The starting design is a 124-residue nanobody aimed at desulfoferrodoxin, and the model cannot settle on how it sits against that target. All the structures and outcomes here are computed, so treat them as plausible predictions that no experiment has checked.

Target sequence: MTQLREVYYCEKCGNVVEVLNEGAPALVCCGVPMEKLEAKTEDASTEKHVPFVQEVEGGVLVKVGQNQAHPMLENHYIKFIEVVRKDKVYRLELKPNDMPEGFFPVKKEDIIEVREWCNLHGFWKS

Starting nanobody: QVQLQESGGGLVQTGGSLRLSCKASGRTSSIKVMAWSRQAPGKQREFVASIVLVDDFTYYSGSVKGRFTVSRDNAKETVYLQMNDLKPEDSAVYYCAARPRSLIGDSSEAYPYWGRGTQVTVSS

Backbone model:
Amino acid sequence: MTQLREVYYCEKCGNVVEVLNEGAPALVCCGVPMEKLEAKTEDASTEKHVPFVQEVEGGVLVKVGQNQAHPMLENHYIKFIEVVRKDKVYRLELKPNDMPEGFFPVKKEDIIEVREWCNLHGFWKS
Amino acid sequence: QVQLQESGGGLVQTGGSLRLSCKASGRTSSIKVMAWSRQAPGKQREFVASIVLVDDFTYYSGSVKGRFTVSRDNAKETVYLQMNDLKPEDSAVYYCAARPRSLIGDSSEAYPYWGRGTQVTVSS
């Protein structure tokens, strides 16, 4: 059984999908069941992936990471940041040379999850 | 079509060190991540550490962080697990695993290739 906002990955082709409507017990891509991704919550190296959430006027500023910016290179960058709340997902799509950060017009208390995707190192949340 | 062979297991006293090796052979150019997992008798297999081969990015389980180090040689076909300050609870069969995608997964279903394992026994 899938749940709303779950992220799935195909090990064969690299497709990443987000569940917008929960349903079937398995998602299949390239003839095999897709892997449900569990976001990592702890940085294990000098490169920072765990998003940092800072309350600011009118919402939050999300940085990847707090004191040291993640690389934003053509072959290695944060592809998107999501702020998940009960009734909305805000997604900021980033490109190489962007800052690995973004403002979201949401109260910190209403946030269920803040998560980001690194094109090389996968899925991370605060 | 990828073969993984662990070596370097053995008996070591508490506080000691041991270095495991995992050699990959076959279609190794398709491998993007290599990992170590372990399984003690009566317990589920648990993630230990991983390395992303393109840039040597490493990730560790909380139980081994600061004590274990994963690394590899320049040929990118052998991965090492340096285990320091070993404890009796580190006793397990250690498995090497590999996958063709760069995403780090700690679930055994994330890895299509596995070695046969090498026994590590830490005596008190």

Residues are numbered sequentially along each chain, with no antibody numbering scheme. Every swap is in the nanobody, and each step starts from the best design so far, which I'll call the baseline.

Step 1 is Y59F/I104Y, which removes a hydroxyl in CDR2 and adds an aromatic ring in CDR3. With the pose unsettled, neither original residue has assignable contacts. Against the baseline, the variant ranks lower for predicted binding. Its placement is also uncertain, so there is no structural explanation to offer.

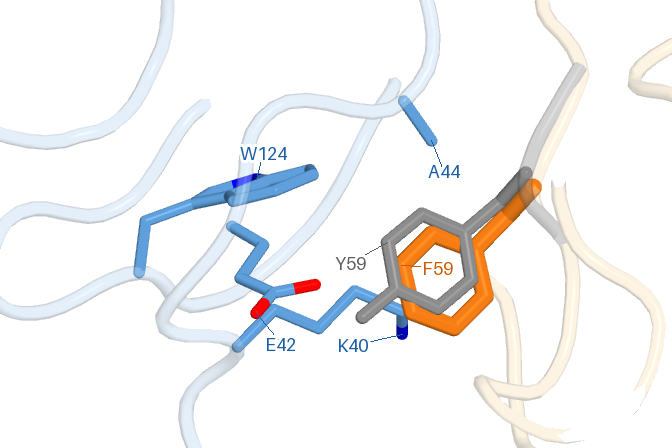
Y59F near target Lys40, Glu42, Ala44 and Trp124, with the old side chain gray, the new one orange and target residues blue. Dashes in these pictures mark polar contacts in a single prediction; some don't hold up in repeat predictions, and the text doesn't count them.

Step 2, V54E/Y59G, puts an acid in place of a CDR2 valine and strips off the tyrosine side chain, both with unknown partners. This one is a drop, as it is expected to bind worse. Losing hydrophobic surface could matter, but no dependable pose emerges to check that against.

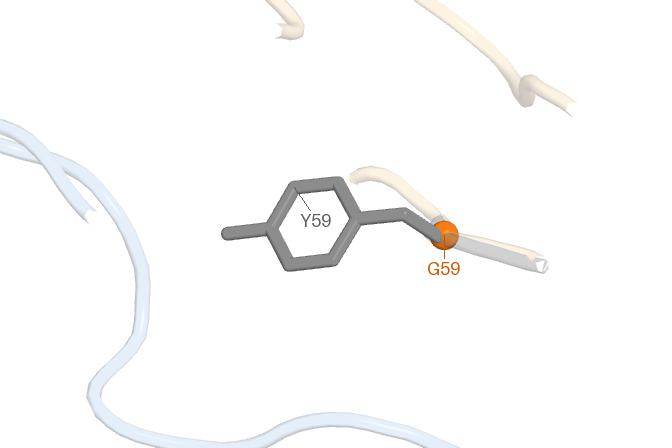
Y59G, with the old binder laid onto the new pose and no target residue near enough to draw.

Step 3 is V52P, at another CDR2 valine with no defined contacts. The model estimates that it diminishes binding. The docking stays unresolved, though proline restricts the backbone and removes an amide hydrogen, which might disturb the loop.

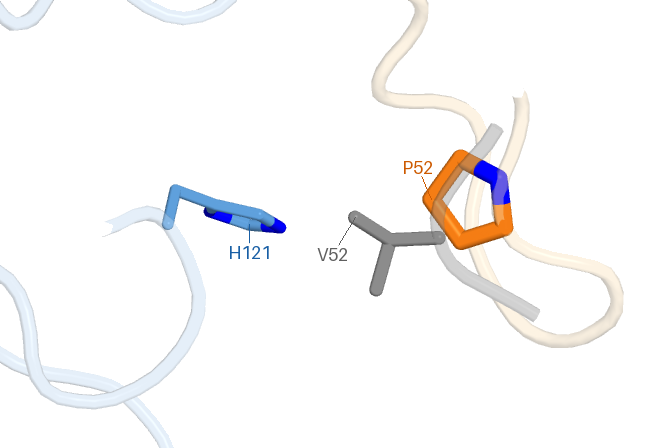
V52P beside target His121.

Step 4, D55H/Y59N, removes a negative charge from CDR2 and trades the tyrosine for a small amide, again with no known partners. Predicted affinity afterward is reduced. The variant cannot be placed reliably either, and the effects of the two swaps can't be separated.

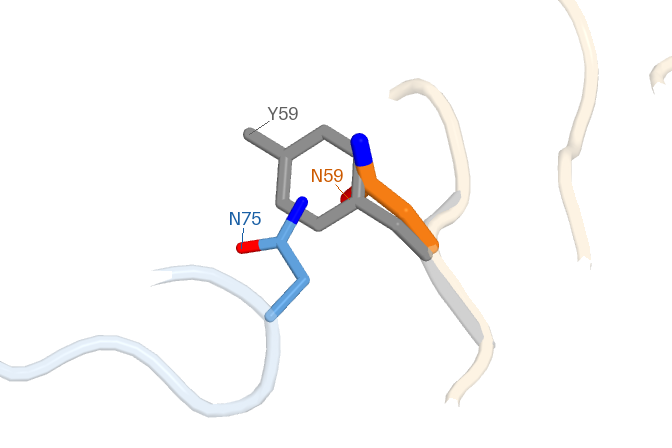
Y59N near target Asn75, with the old binder laid onto the new pose.

Step 5, D55E/S102W, lengthens the CDR2 acid and puts a bulky indole in CDR3, where the old residues' contacts are likewise undefined. Compared with the baseline, it comes out lower for modelled binding. No trustworthy interface appears to say why, and the starting sequence stays.

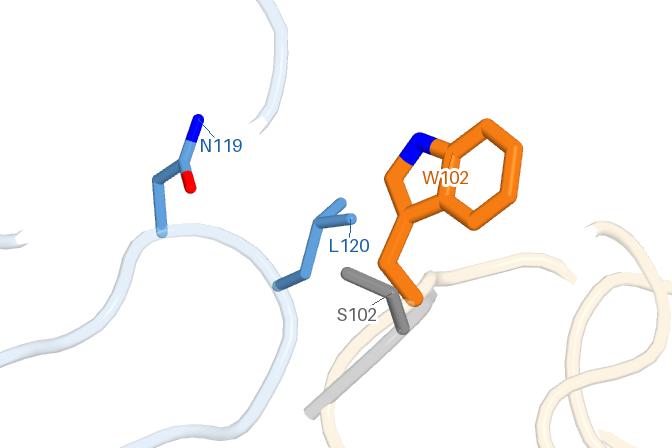
S102W next to target Asn119 and Leu120.

Step 6, P100L/P112R, replaces two CDR3 prolines that have no established contacts. It's a keeper, predicted to bind better, and becomes the baseline. There is now a pose to read: binder Arg112 forms a salt bridge with target Glu11, despite the like charge of target Lys12 nearby, while binder Leu100 only grazes that glutamate. The charge pair may anchor the loop, and losing the prolines may let it take a more suitable shape. Neither swap can claim the gain alone.

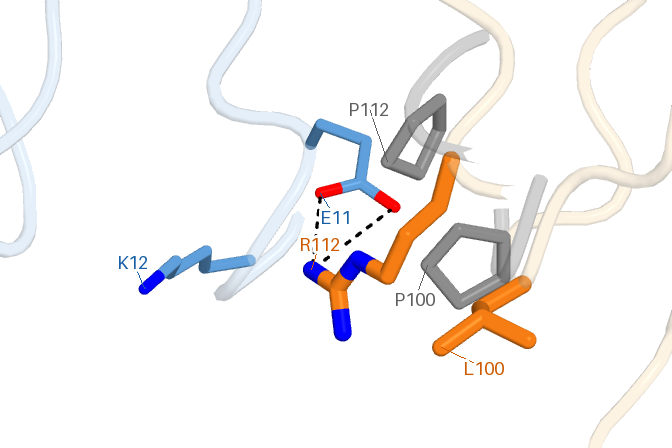
P100L/P112R with target Glu11 and Lys12.

Step 7 is R101K in CDR3. The arginine lies against target Tyr9, Glu11 and Cys13 and hydrogen-bonds to the backbone of Glu11, Lys12 and Cys13. By the model's estimate, the swap weakens binding. The pose becomes uncertain again. Lysine keeps the charge but lacks the flat guanidinium group, so shape and hydrogen bonding probably matter more here than charge.

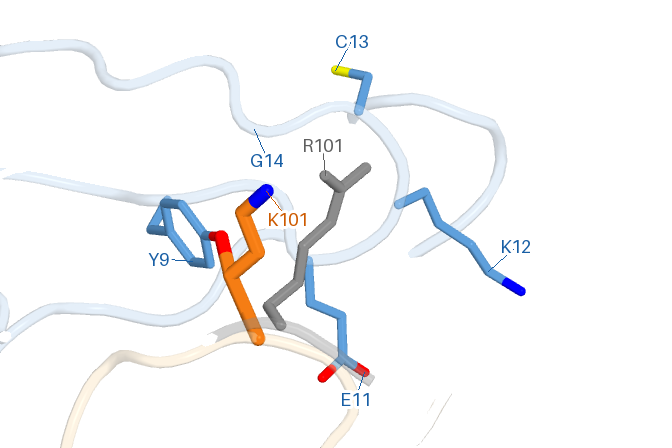
R101K among target Tyr9, Glu11, Lys12, Cys13 and Gly14.

Step 8 is F57N/G105R. In CDR2, Phe57 nestles against target Ala44, Glu47, His49, His121 and Trp124, while CDR3's Gly105 just brushes target Glu35. Computed affinity after the pair is sharply reduced. The model can no longer place the nanobody with confidence. A polar amide may be a poor substitute for the ring, or arginine may crowd the space around the former glycine.

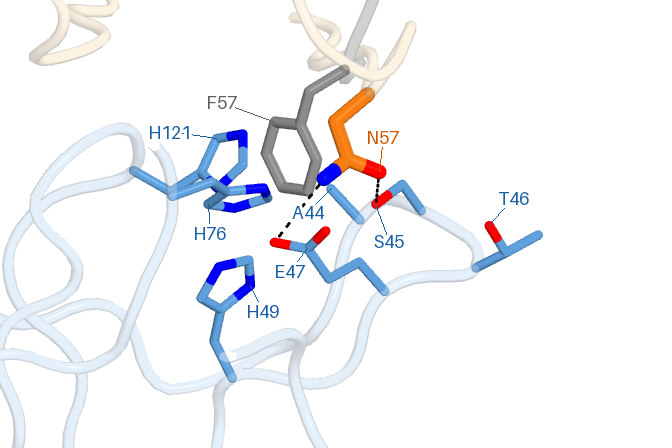
F57N with target residues including Ala44, Glu47, His49 and His121.

Step 9 is R101T/L103I. Binder Arg101 holds the target's Tyr9 to Cys13 stretch, and binder Leu103 rests on target Tyr9, Trp117 and Gly122. Set against the baseline, the variant ranks higher for predicted binding, and both swaps carry forward.

The new Thr101 both packs against and hydrogen-bonds to target Tyr9. Ile103 keeps the leucine's partners, and binder Ser102 gains contact with target Leu120. Two beta-branched residues may fit this aromatic strand surface more snugly, although their shares are unknown. Position 101 evidently can do without a positive charge.

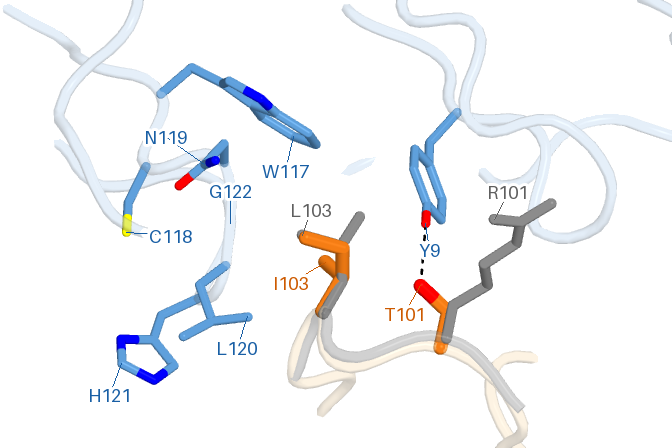
R101T/L103I against target Tyr9 and the stretch from Trp117 to Gly122.

Step 10 is F57V, replacing the ring that contacts target Ala44, Glu47, His49, His121 and Trp124. The prediction is no real gain or loss, so the baseline keeps Phe57. Valine only skims target Ala44, Ser45 and His121, but its neighbors adjust. Binder Thr58 gains backbone hydrogen bonding with target Ser45, and binder Tyr59 meets target Asp43, while binder Lys65 loses its bond to that aspartate's backbone. The new contacts may offset the lost packing.

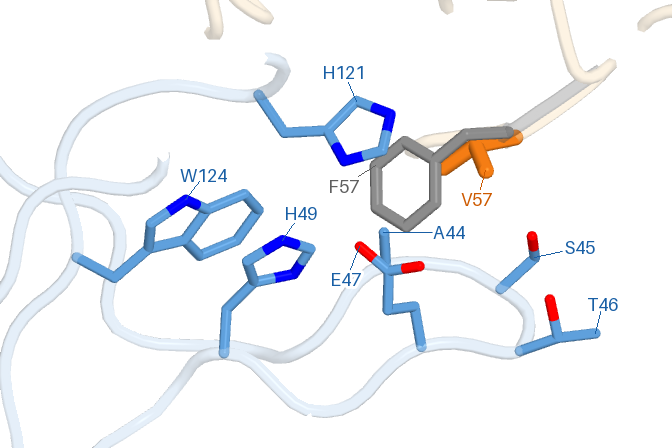
F57V with target Ala44 to Glu47, His49, His121 and Trp124.

Step 11 is I104V/G105S in CDR3. The isoleucine's backbone hydrogen-bonds to target Lys40, and the glycine hardly reaches target Glu35. The model estimates a boost in binding, making this the baseline. Val104 retains that bond, packs against target Lys40 and His121, and pairs backbone to backbone with the histidine. Ser105 stays marginal, and binder Tyr59 loses a hydrogen bond to the target's Glu42 backbone. The shorter valine may let the loop sit closer, though the serine could contribute too.

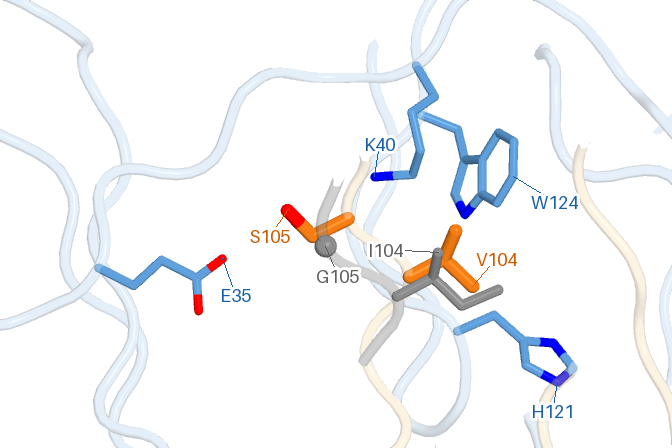
I104V/G105S with target Glu35, Lys40, His121 and Trp124.

Step 12 is I103L/S105Q. Binder Ile103 sits on target Tyr9, Trp117 and Gly122, and binder Ser105 lightly touches target Glu35. Expected affinity after these swaps is reduced. Yet Gln105 hydrogen-bonds to target Glu35, Lys40 and the Lys36 backbone, both new residues reach target Leu37, and Leu103 keeps the isoleucine's packing partners. Binder Thr101, however, loses its hydrogen bond to target Tyr9. Added polar contacts may not repay that loss plus the cost of desolvating and ordering a flexible glutamine.

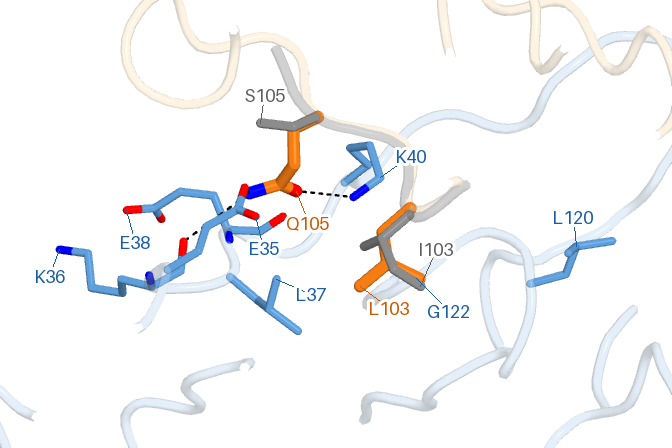
I103L/S105Q with target Glu35 to Glu38, Lys40, Leu120 and Gly122.

Step 13 is Y59D, at the CDR2 tyrosine that leans on target Lys40 and Trp124. Benchmarked against the baseline, it ranks higher for computed binding and is carried forward. Asp59 makes a salt bridge with target Lys40, suggesting that a complementary charge serves this spot better than a ring. Framework Tyr60 and Lys65 now pack against target Ala44, and binder Ile103 reaches target His121, although binder Val104 gives up its backbone bond to target Lys40.

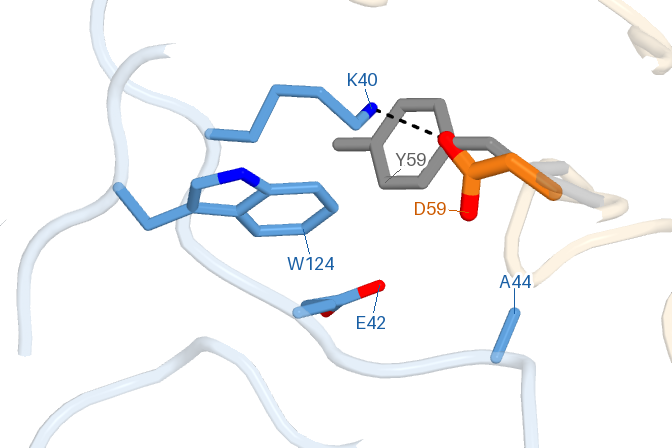
Y59D near target Lys40, Glu42, Ala44 and Trp124.

Step 14 is F57N/D59Y. Binder Phe57 now covers target Ser45, Glu47, His49, His121 and Trp124, and binder Asp59 pairs with target Lys40. Drop this one, since it is predicted to bind far worse. Asn57 merely hydrogen-bonds to target Thr46. Tyr59 lies against target Lys40, Asp43, Ala44 and Trp124, but the salt bridge and the framework's packing on Ala44 are gone. Undoing the previous step probably explains part of the fall, and asparagine may add to it where nonpolar valine was tolerated.

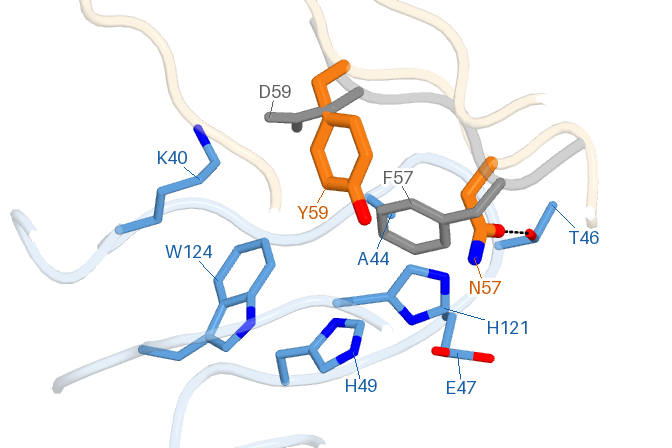
F57N/D59Y with target residues including Lys40, Ala44, Thr46 and Trp124.

Step 15 is D55S/R112N. Binder Asp55 hydrogen-bonds to target His121, and binder Arg112 bridges to target Glu11, close to Lys12. The model estimates a large loss of binding. No reliable pose remains, plausibly because short neutral side chains cannot replace these polar links in CDR2 and CDR3. Which loss costs more is unknown.

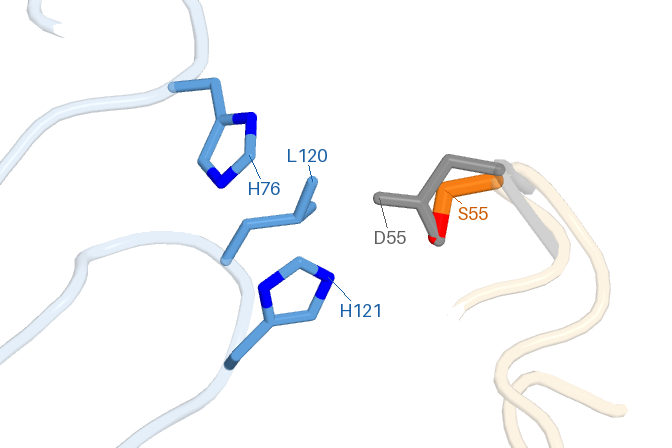
D55S near target His76, Leu120 and His121, with the variant laid onto the earlier design's pose.

Step 16 is D55S/I103R. It changes the same aspartate along with the isoleucine that packs against target Tyr9, Trp117, His121 and Gly122 and shares a backbone hydrogen bond with Leu120. Modelled affinity afterward is greatly reduced. The variant has no settled placement. A long, charged side chain likely fits poorly on that aromatic patch, but D55S could also be responsible.

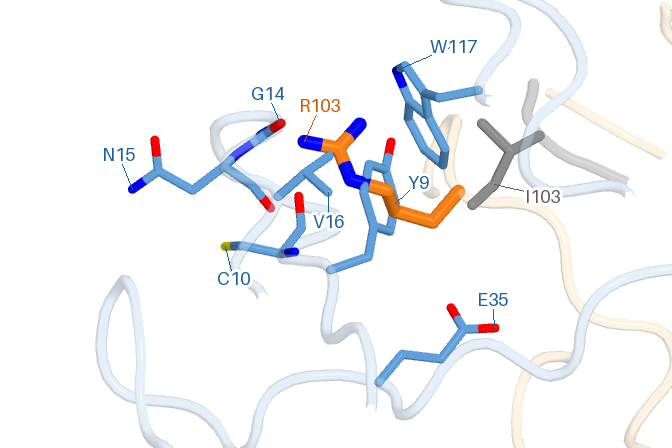
I103R near target Tyr9, Val16, Glu35 and Trp117, with the variant laid onto the earlier design's pose.

Step 17 is V104G. The valine contacts target Lys40 and His121 and bonds to the histidine's backbone. Next to the baseline, the variant ranks far lower for predicted binding. Gly104 makes only glancing contact with target Glu35 and Leu37. Binder Ser105 picks up hydrogen bonds to that glutamate, while binder Arg99 loses its salt bridge to it. This lone swap suggests that the side chain both supplies packing and holds CDR3 in register.

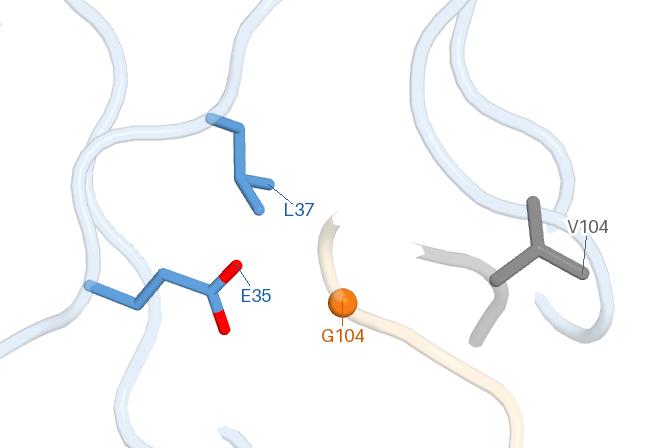
V104G near target Glu35 and Leu37, with the old binder laid onto the new pose.

Step 18 is V54P/R112I. Binder Val54 rests on target Leu120, and binder Arg112 pairs with target Glu11. This is a drop, with much worse binding expected. The docking turns uncertain. Isoleucine cannot form the salt bridge and proline may distort CDR2, so either could be the cause.

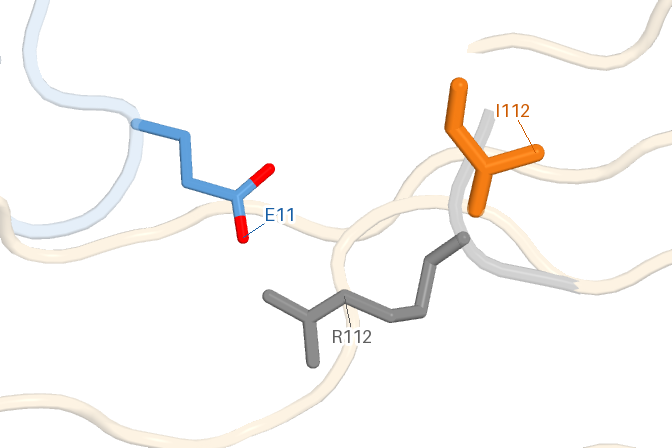
R112I near target Glu11, with the variant laid onto the earlier design's pose.

The best design overall is the baseline from step 13, carrying Y59D/P100L/R101T/L103I/I104V/G105S/P112R. It is predicted to bind far better than the start, with a confidently modelled interface.

Final nanobody: QVQLQESGGGLVQTGGSLRLSCKASGRTSSIKVMAWSRQAPGKQREFVASIVLVDDFTDYSGSVKGRFTVSRDNAKETVYLQMNDLKPEDSAVYYCAARLTSIVSDSSEAYRYWGRGTQVTVSS

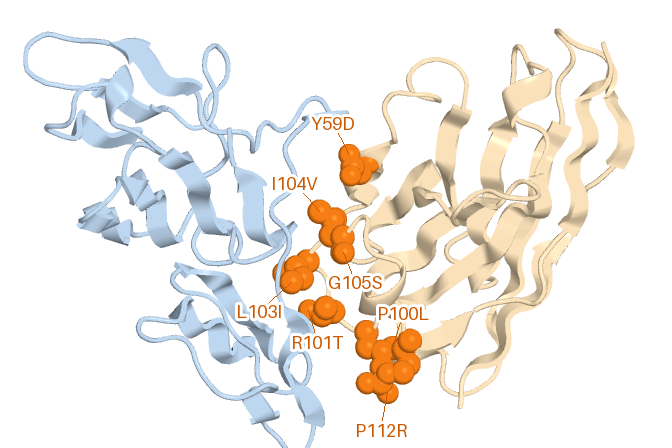
The whole final complex, with the target pale blue, the binder pale orange and side chains that differ from the start as orange spheres.

For this target, the predictions favor a compact CDR3 segment laid against the target's Tyr9 and its Trp117 to Gly122 stretch. That means a small hydrogen-bonding threonine at binder position 101 and branched hydrophobic residues at 103 and 104, whose backbones pair with target Leu120 and His121. Binder Ser102 adds contact with that leucine. Around this core, the model prefers complementary charges: binder Arg112 for target Glu11, binder Arg99 for target Glu35, and binder Asp59 and Asp106 for target Lys40.

In CDR2, the favored design keeps Val52, Val54 and Asp55 against the target's Leu120 and His121, with a nonpolar residue at 57, where phenylalanine and valine fare about equally. Single swaps argue against glycine at 104, lysine at 101 and, in the starting design, proline at 52. Paired swaps warn, less specifically, against asparagine at 57, arginine at 103, long side chains at 105, and giving up Asp55 or Arg112. Extra contacts at the edge need not improve predicted binding when they come at the expense of the core.